# Mutating a minibinder against a Bacteroidota restriction endonuclease

The target is a restriction endonuclease from Bacteroidota: MSKIKTIEKLGKNIITSFKKDYNSPKDSNRKYNYQKCLTEKLDEYEEPFTQETINEIVLWKINRYVKIDDEILILLNKIKDTDTEFNKELTREILTKLLKTKGVRIALASTILRFKNPNIYQIIDQRVYRFTHPNGEKFKHTEDAEKTISTYFDYLKRLKEICNEFEIPFAESDRILYLMDKEFNKDYKLK

The starting minibinder is: HHTREERIRVARLRLQAYEEGLSNNEFVRSLTPEEREVLADLPEVPEEEQGYGGPSPEAQLAYLQ

Folding the sequences together gives this model.
């Protein structure tokens, strides 16, 4: 049995208390402050993505370089920051091409999508995944792009269910839930 | 495939650019094509050594050393 304290095990009262602290101005350790200036710039970016936009995101996320084909940029730019509906077929096409790109795995691909539209997409990582799943399980990395895309789609569905149940704003959910996992599971490192 | 020494040099360039306040695109433009390929091939830092946005340039360099 996993010893991971999941959001369902913690329950609504603890989550409400954490959300209150998250919204409170305190020192930098209690708020999402990773690369604050760049994060705010990327959060506010409303122009079409270019290779320069990708450079900002990739260095923000992993300190590396990834060249994105123009075909992928064209597809990404069909996503609008004002969209409210999940376009499954467009998203699948984007992810299929991104996952074939050297240096791109699902965590980075989801990061690119999240900055394109945080109301539809959120970053997948192992901390948020274990925190939102009943047994604290990790997602498995695989070379099968179809399985990886299915895992991400299932994750987004699960995340939306969690956000509705616990009244977490979806557009900030990956950041809020990441900080919760770090707070409540600080004794259980990722492996 | 790139040597450990090549990787350390590029990671130091990243850290220097970061400390000097270069934007990410100013940094990328400052690299040769070969250095950009080295940057693309840097090893993945373990997730527990990162914040949500990923490793700091200092953490990346330390991992290589």
């Amino acid at each position: 049995m996993s010893k991971i304290k999941t959001i369902e095990k913690l329950g609504k009262n603890i989550i409400t208390s954490f959300k209150k602290d998250y919204n409170s101005p305190k020192d930098s350790n209690r708020k999402y402050n990773y690369q604050k200036c760049l994060t705010e710039k990327l959060d506010e970016y409303e122009e079409p993505f270019t290779q320069e936009t990708i450079n900002e995101i990739v260095l923000w996320k992993i300190n590396r370089y990834v060249k994105i084909d123009d075909e992928i940029l064209i597809l990404l730019n069909k996503i609008k920051d004002t969209d409210t509906e999940f376009n499954k077929e467009l998203t699948r096409e984007i992810l299929t091409k991104l996952l074939k790109t050297k240096g791109v795995r699902i965590a980075l691909a989801s990061t690119i999508l999240r900055f394109k539209n945080p109301n539809i997409y959120q970053i997948i990582d192992q901390r948020v995944y274990r925190f939102t799943h009943p047994n604290g399980e990790k997602f498995k990395h695989t070379e099968d792009a179809e399985k990886t895309i299915s895992t991400y789609f299932d994750y987004l569905k699960r995340l939306k269910e969690i956000c509705n149940e616990f009244e977490i704003p979806f557009a900030e959910s990956d950041r809020i839930l990441y900080l919760m996992d770090k707070e409540f599971n600080k004794d259980y490192k990722l492996k | 495939h790139h040597t450990r020494e090549e990787r350390i040099r590029v990671a130091r360039l990243r850290l220097q650019a970061y400390e000097e306040g270069l934007s990410n695109n100013e940094f990328v433009r400052s690299l040769t094509p070969e250095e950009r390929e080295v940057l693309a091939d840097l090893p993945e830092v373990p997730e527990e050594e990162q914040g949500y946005g990923g490793p700091s340039p200092e953490a990346q360099l330390a991992y290589l050393q």

All structures and outcomes here are computed predictions, and none has been tested by experiment.

## N24T and Y52F

How do the binder mutations N24T and Y52F look for binding? Poor: predicted binding deteriorates, so the starting design remains the current lead.

In the binder's second helix, N24 hydrogen-bonds to the side chain and backbone of target E56. Threonine keeps only nonbonded contact there. In the binder's long loop, phenylalanine stays against target Y32, I123 and Y178 but lacks the hydroxyl that Y52 offers to target D174. Either loss could contribute.

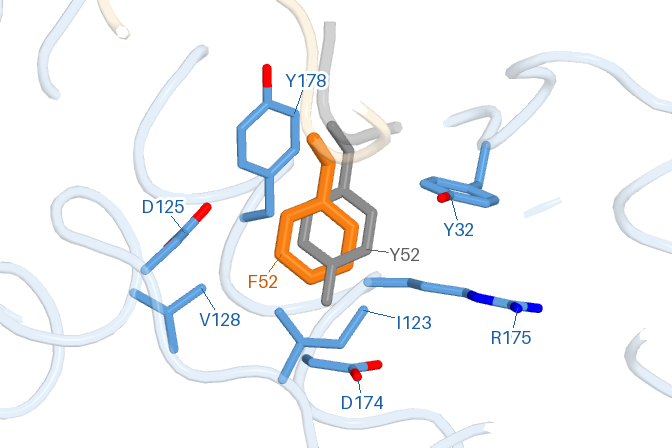
Y52F near target Y32, I123, D174 and Y178, with the old side chain gray, the new one orange and target residues blue. The close-ups each come from a single predicted structure, whose polar contacts are dashed; the text counts only contacts that most of the models share.

## N24H, R29M and G54N

What consequence do N24H, R29M and G54N have for binding? It is predicted to become much weaker, and the mutations are dropped.

Histidine bonds to target Q35 instead of E56, and uncharged methionine cannot keep the salt bridge from binder R29 to target E52. The new loop asparagine bonds to the backbone of target L59 and N63, but binder R14 and F27 lose contact with L59. The added bonds apparently do not repay these losses.

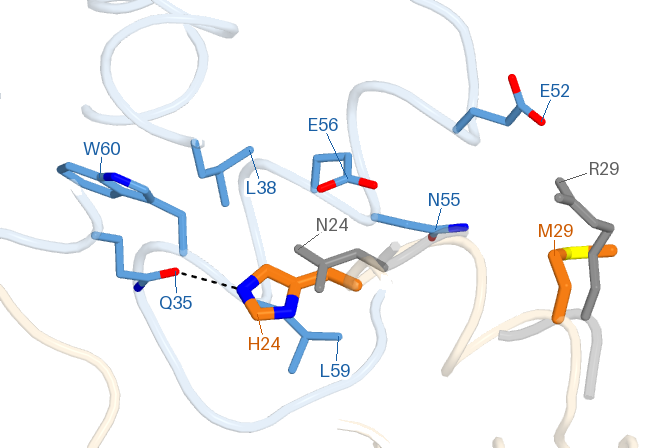
N24H and R29M near target Q35, E52, E56 and L59.

## G51D, G53Y and Q60M

Is it true that a variant with G51D, G53Y and Q60M binds about as well as the current lead? No, it is predicted to bind better, and it becomes the current lead.

Binder G53 only grazes target Y32, Y34 and W60. Tyrosine lies against these rings and hydrogen-bonds to Y32. Binder D51 and M60 make no lasting contact, so filling this aromatic patch is the likeliest benefit, though it is not tested alone. Binder Y52 loses its bond to target D174, which therefore seems dispensable.

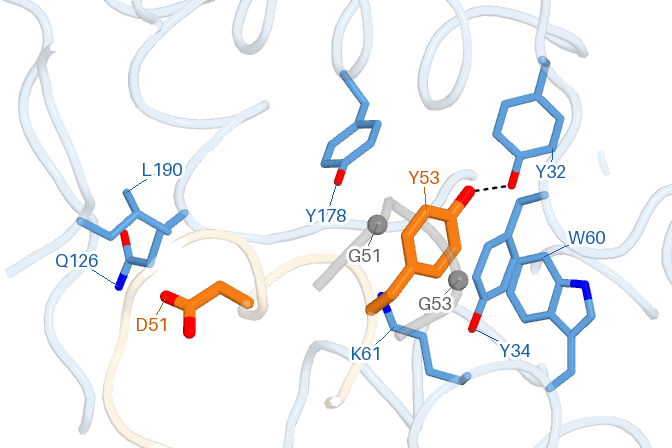
G53Y and G51D near target Y32, Y34, W60 and Y178.

## A40D and P57F

With A40D and P57F, is the binder tighter or looser than the current lead? Much looser, the prediction says, so neither is kept.

Position 40, in the binder's third helix, still touches target Y65, and position 57, in the fourth, still touches target N63. However, binder D41 loses its salt bridge to target K102. A carboxylate may sit poorly against the tyrosine ring, and replacing proline may loosen the start of the fourth helix.

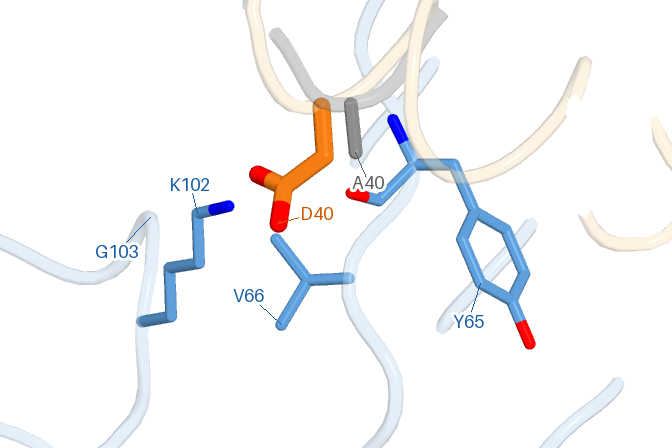
A40D near target Y65 and K102.

## V28I, E47Q and G54L

What is the net effect of V28I, E47Q and G54L? A net loss in predicted binding, leaving the current lead in place.

Isoleucine adds target L59 to valine's contacts with target N55 and Y65, and glutamine rests on target L190. Leucine reaches target Y34, K61 and I62, but binder positions 52 and 54 both lose backbone bonds to K61. The extra bulk may keep the loop from lying close.

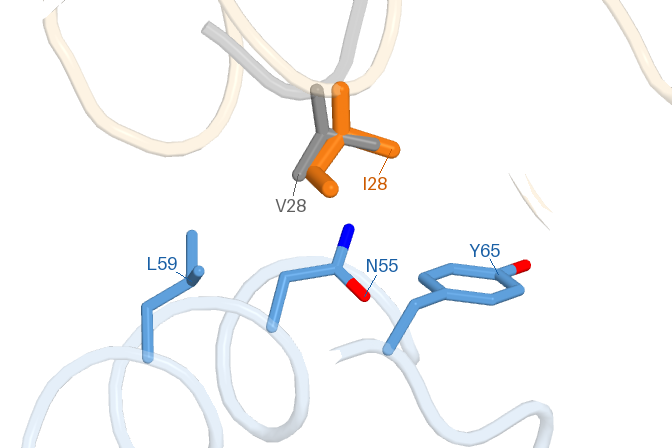
V28I near target N55, L59 and Y65.

## Y53I and P55M

How do Y53I and P55M look for binding? Unremarkable: predicted binding is about unchanged, and the current lead stays.

The loop rearranges. Isoleucine gives up tyrosine's hydrogen bond to target Y32 and takes over contacts with target I123 and D125 from binder Y52. Methionine touches target I62, and its backbone bonds to target Y34, K61 and N63. Gains and losses seem to cancel.

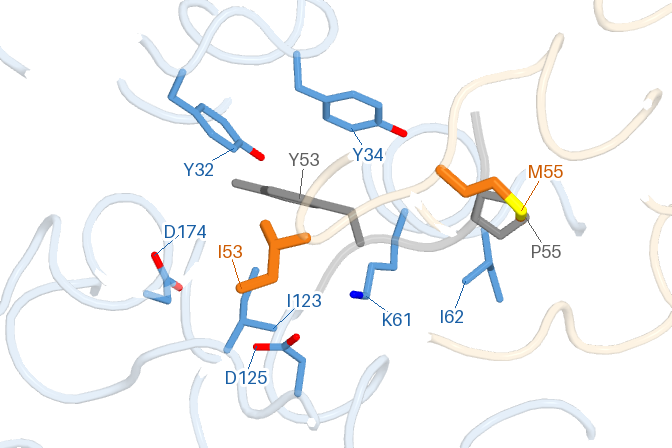
Y53I and P55M near target Y32, K61, I62 and I123, with the old binder overlaid on the new pose.

## N24R, N25T and R29F

What do N24R, N25T and R29F do to binding? It is predicted to become far weaker, and all are discarded.

In the current lead, binder N24 and N25 hydrogen-bond to target E56, E52 and N55, while binder R29 has no stable partner. The variant cannot be placed reliably on the target, so its contacts offer no explanation. Disrupting the second helix's polar face is one plausible cause.

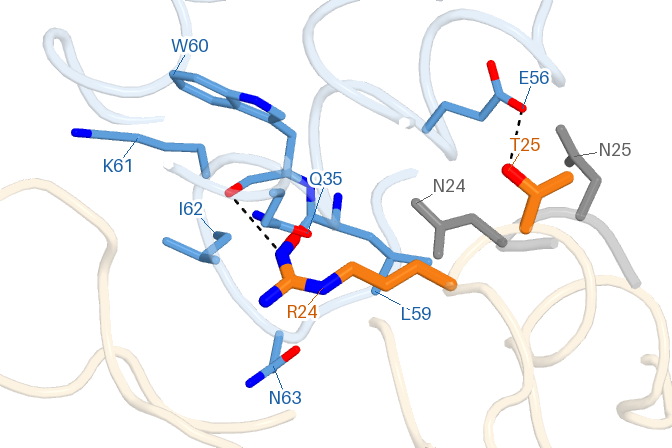
N24R and N25T near target E56, L59 and W60.

## N24I and L39W

Is it true that N24I and L39W leave binding about equal to the current lead's? No, the variant is predicted to bind far worse and is set aside.

Isoleucine touches target N55, E56 and L59 but has no polar group to bond with E56. In the third helix, tryptophan keeps leucine's contacts with target R64 and Y65 and bonds to the backbone of target N63. Lost polar pairing, excess bulk or both may outweigh that gain.

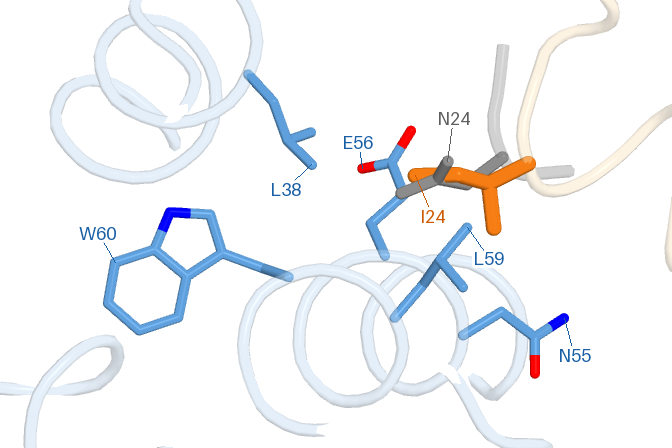
N24I near target N55, E56 and L59.

## R14V and V28F

Do R14V and V28F make a tighter or a looser binder? A far looser one is predicted, so the current lead stands.

From the first helix, binder R14 stretches across target L59 to hydrogen-bond with target N63, which valine could not do. Phenylalanine may be too large for the place of binder V28 beside target N55 and Y65. Both explanations are tentative, because the variant's modelled position is unreliable.

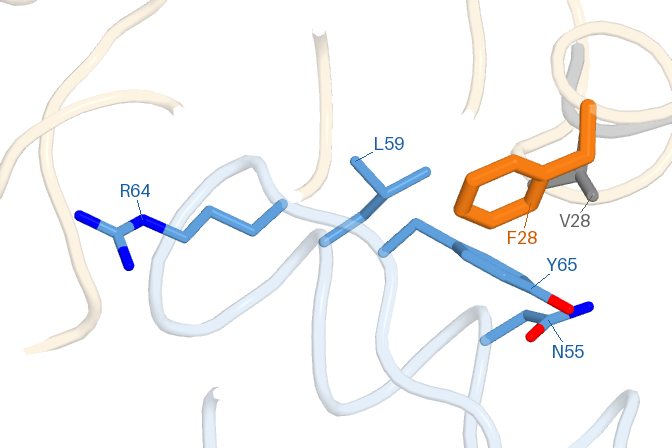
V28F near target N55, L59 and Y65.

## N24G, L42Y and D51G

What is the net effect of N24G, L42Y and D51G? Predicted binding suffers a net loss, and none is carried forward.

Glycine at binder position 24 retains only a backbone bond to target E56, loses contact with target L59 and may destabilize its helix. In the loop, tyrosine keeps the backbone bond to target R64 and adds contact with it, while the restored glycine just brushes target Y178. Removing the asparagine is a plausible cost.

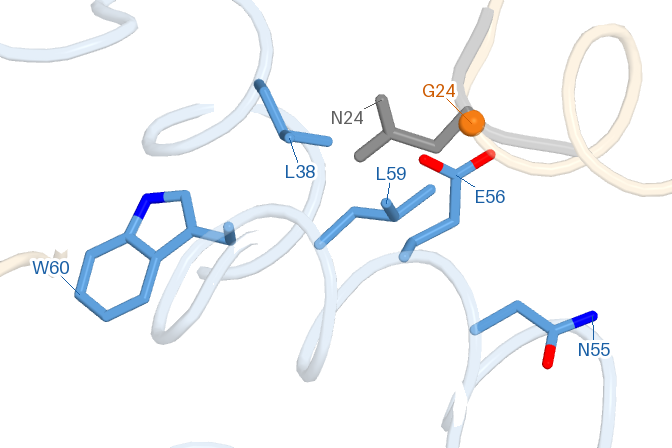
N24G near target E56 and L59.

## R14W, N25Y and Y52E

How do R14W, N25Y and Y52E look for binding? Very poor: predicted binding deteriorates sharply, and the current lead is retained.

No trustworthy arrangement emerges, so the cause is uncertain. Bulky rings replace the binder side chains that bond to target N63, E52 and N55. Glutamate replaces a ring lying against target I123 and Y178, and might be repelled by nearby target D125.

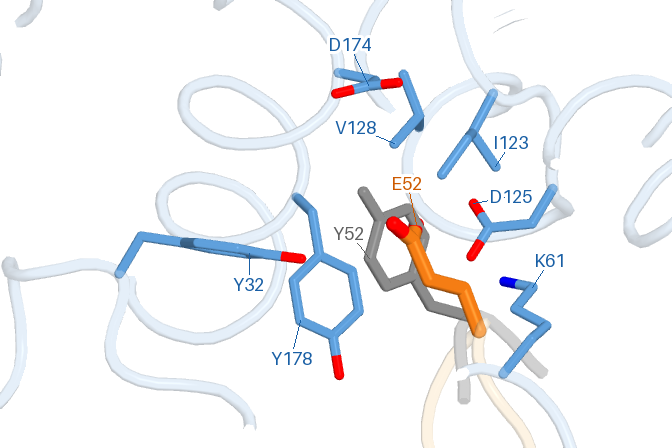
Y52E near target I123, D125 and Y178, with the variant overlaid on the earlier design's pose.

## E49R and D51Y

What consequence do E49R and D51Y have for binding? It is predicted to become stronger, and this variant takes over as the current lead.

Binder D51 has no persistent contact, whereas tyrosine settles against target Y34. Binder Y52 shifts from target I123 and D125 toward Y34 too, moving its backbone bond from target K61 to Y178. Binder R49 finds no regular partner. The enlarged aromatic cluster probably helps, although removing two negative charges could also matter.

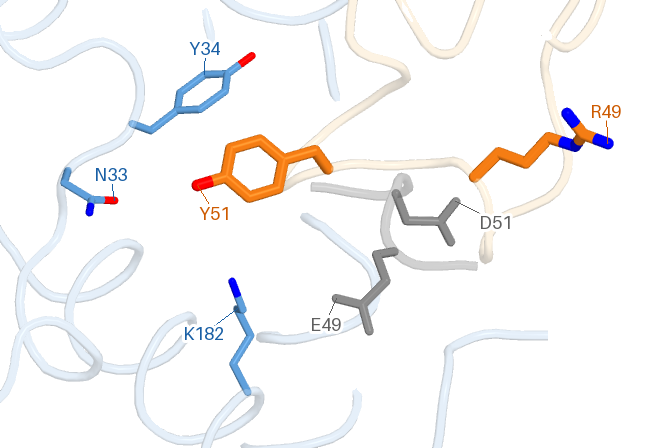
D51Y and E49R near target N33, Y34 and K182, with the old binder overlaid on the new pose.

## R14T, R29G and A40E

Is it true that a variant with R14T, R29G and A40E binds about as well as the current lead? No, its predicted binding is far worse, and it is dropped.

Threonine scarcely reaches target N63 and loses target L59. Glycine removes the salt bridge that binder R29 makes with target E52 in this lead. Glutamate puts an acid against target Y65, as A40D does. Any of these could contribute.

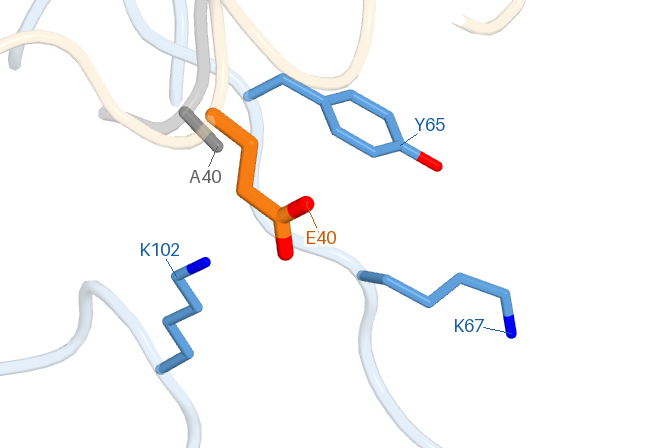
A40E near target Y65, K67 and K102.

## R14K and E47M

Is the binder tighter or looser with R14K and E47M? It is predicted to be much looser, so this step is not kept.

Lysine preserves the charge but only skims target L59 and N63, suggesting that arginine's reach and broad bonding tip matter. Methionine touches target R127 and L190 but loses the bond from binder E47 to the backbone of target K191, so the blame may be shared.

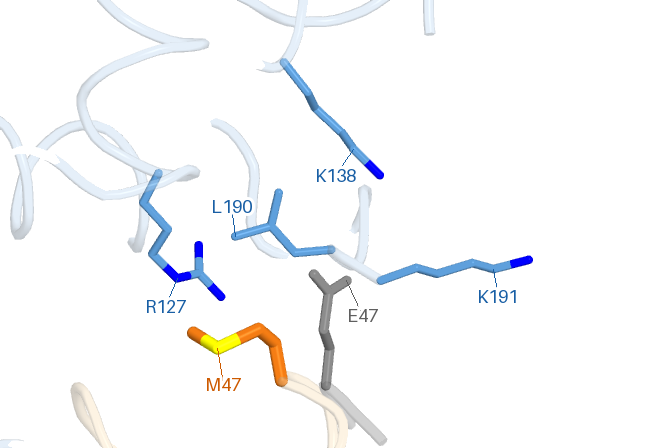
E47M near target R127, L190 and K191.

## Y51H and P55I

What is the net effect of Y51H and P55I? A net loss is expected, and the current lead holds.

The smaller histidine makes only glancing contact with target Y34. Isoleucine gains contact with target I62 and a backbone bond to target K61, but binder Y53 loses its bond to target Y32 and its contacts with target Y34 and W60. Loosening of the aromatic cluster probably outweighs the gains.

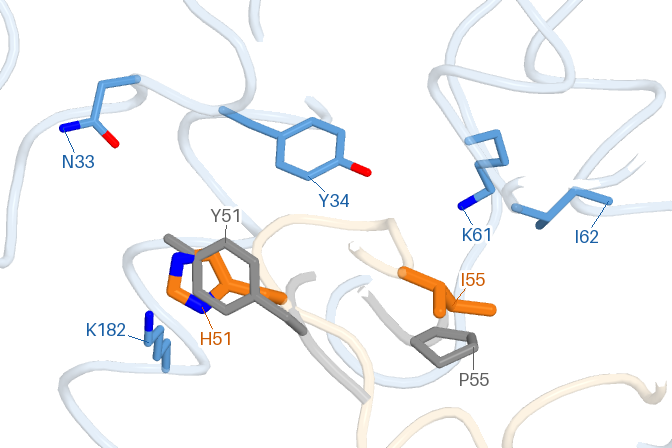
P55I and Y51H near target Y34, K61 and I62.

## L39Y and E44K

How do L39Y and E44K look for binding? Poor: modelled binding deteriorates, and both are left behind.

Tyrosine adds hydrogen bonds to target N63 and contact with target L59, while binder R14 loses its own contact with L59. In the loop, lysine turns the salt bridge between binder E44 and target R105 into a meeting of positive charges. That repulsion is a likely cost, though the ring may also crowd its neighbors.

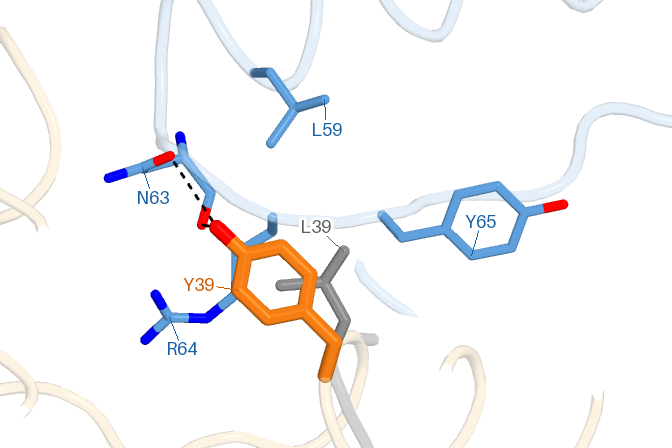
L39Y near target L59, N63, R64 and Y65.

## Y18D, E47R and G54D

What happens to binding with Y18D, E47R and G54D? It is predicted to become much weaker, and the current lead is unchanged.

Position 18, in the binder's first helix, loses only a faint contact with target Q35. Arginine loosens contact with target L190 and gives up the backbone bond to target K191. Aspartate at binder position 54 gains a salt bridge to target R64, yet binder R14 and F27 leave target L59. Again, a side chain at position 54 may disturb the fit.

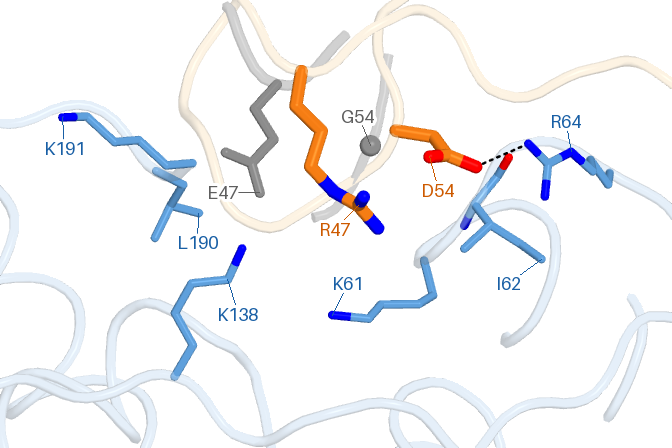
E47R and G54D near target I62, R64, L190 and K191.

## R7F and N25S

Is it true that R7F and N25S leave binding about where it is? No, predicted binding improves, and the variant becomes the current lead.

Position 7, in the binder's first helix, has no sustained target contact before or after. Serine gives up asparagine's bond to target N55, keeps the one to the backbone of target E52, and bonds to target E56 through both side chain and backbone. Binder N24 now bonds only to the backbone of E56. The smaller serine may let the helix sit closer, though an indirect effect of R7F remains possible.

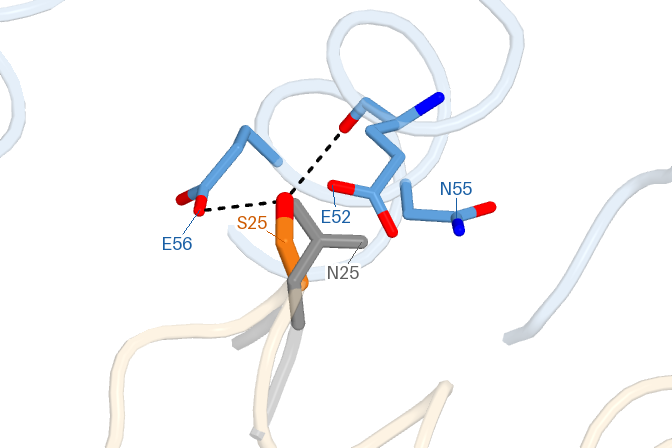
N25S near target E52, N55 and E56.

## What this target wants from a binder

The best design overall carries R7F, N25S, E49R, G51Y, G53Y and Q60M. It is predicted to bind far better than the start, with a confidently modelled interface.

Its sequence is: HHTREEFIRVARLRLQAYEEGLSNSEFVRSLTPEEREVLADLPEVPEERQYYYGPSPEAMLAYLQ

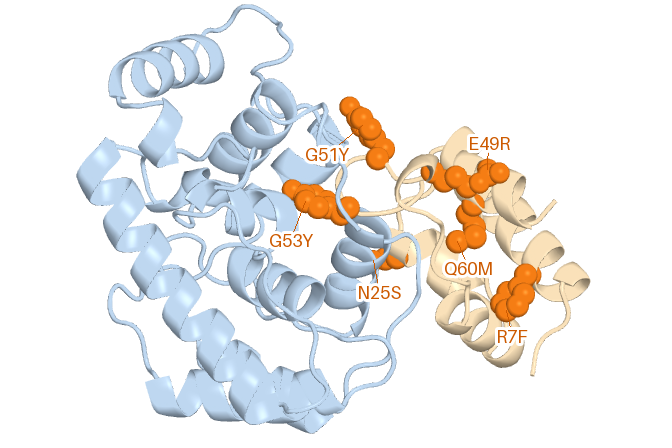
The final complex, with the target pale blue, the binder pale orange and side chains that differ from the start as orange spheres.

Because every step combines mutations, preferences at single positions are inferences. The predictions favor tyrosines at binder positions 51 to 53, gathered against target Y32, Y34, W60 and Y178, followed by glycine at 54.

Along the target's helix, they favor binder R14 reaching over L59 to N63, and small polar residues, binder N24 and S25, bonding to target E56 and E52. Modest nonpolar side chains, binder V28, L39 and A40, suit target Y65. Opposite charges complete the interface: binder R29 pairs with target E52, binder E37 and D41 with target K102, and binder E44 with target R105. Binder E47 rests beside target L190.

The predictions disfavor replacing binder R14, N24 or E47, enlarging positions 28, 39 or 54, putting an acid at 40, and facing target R105 with a positive charge. New contacts tend to be unhelpful when they come at the expense of these features.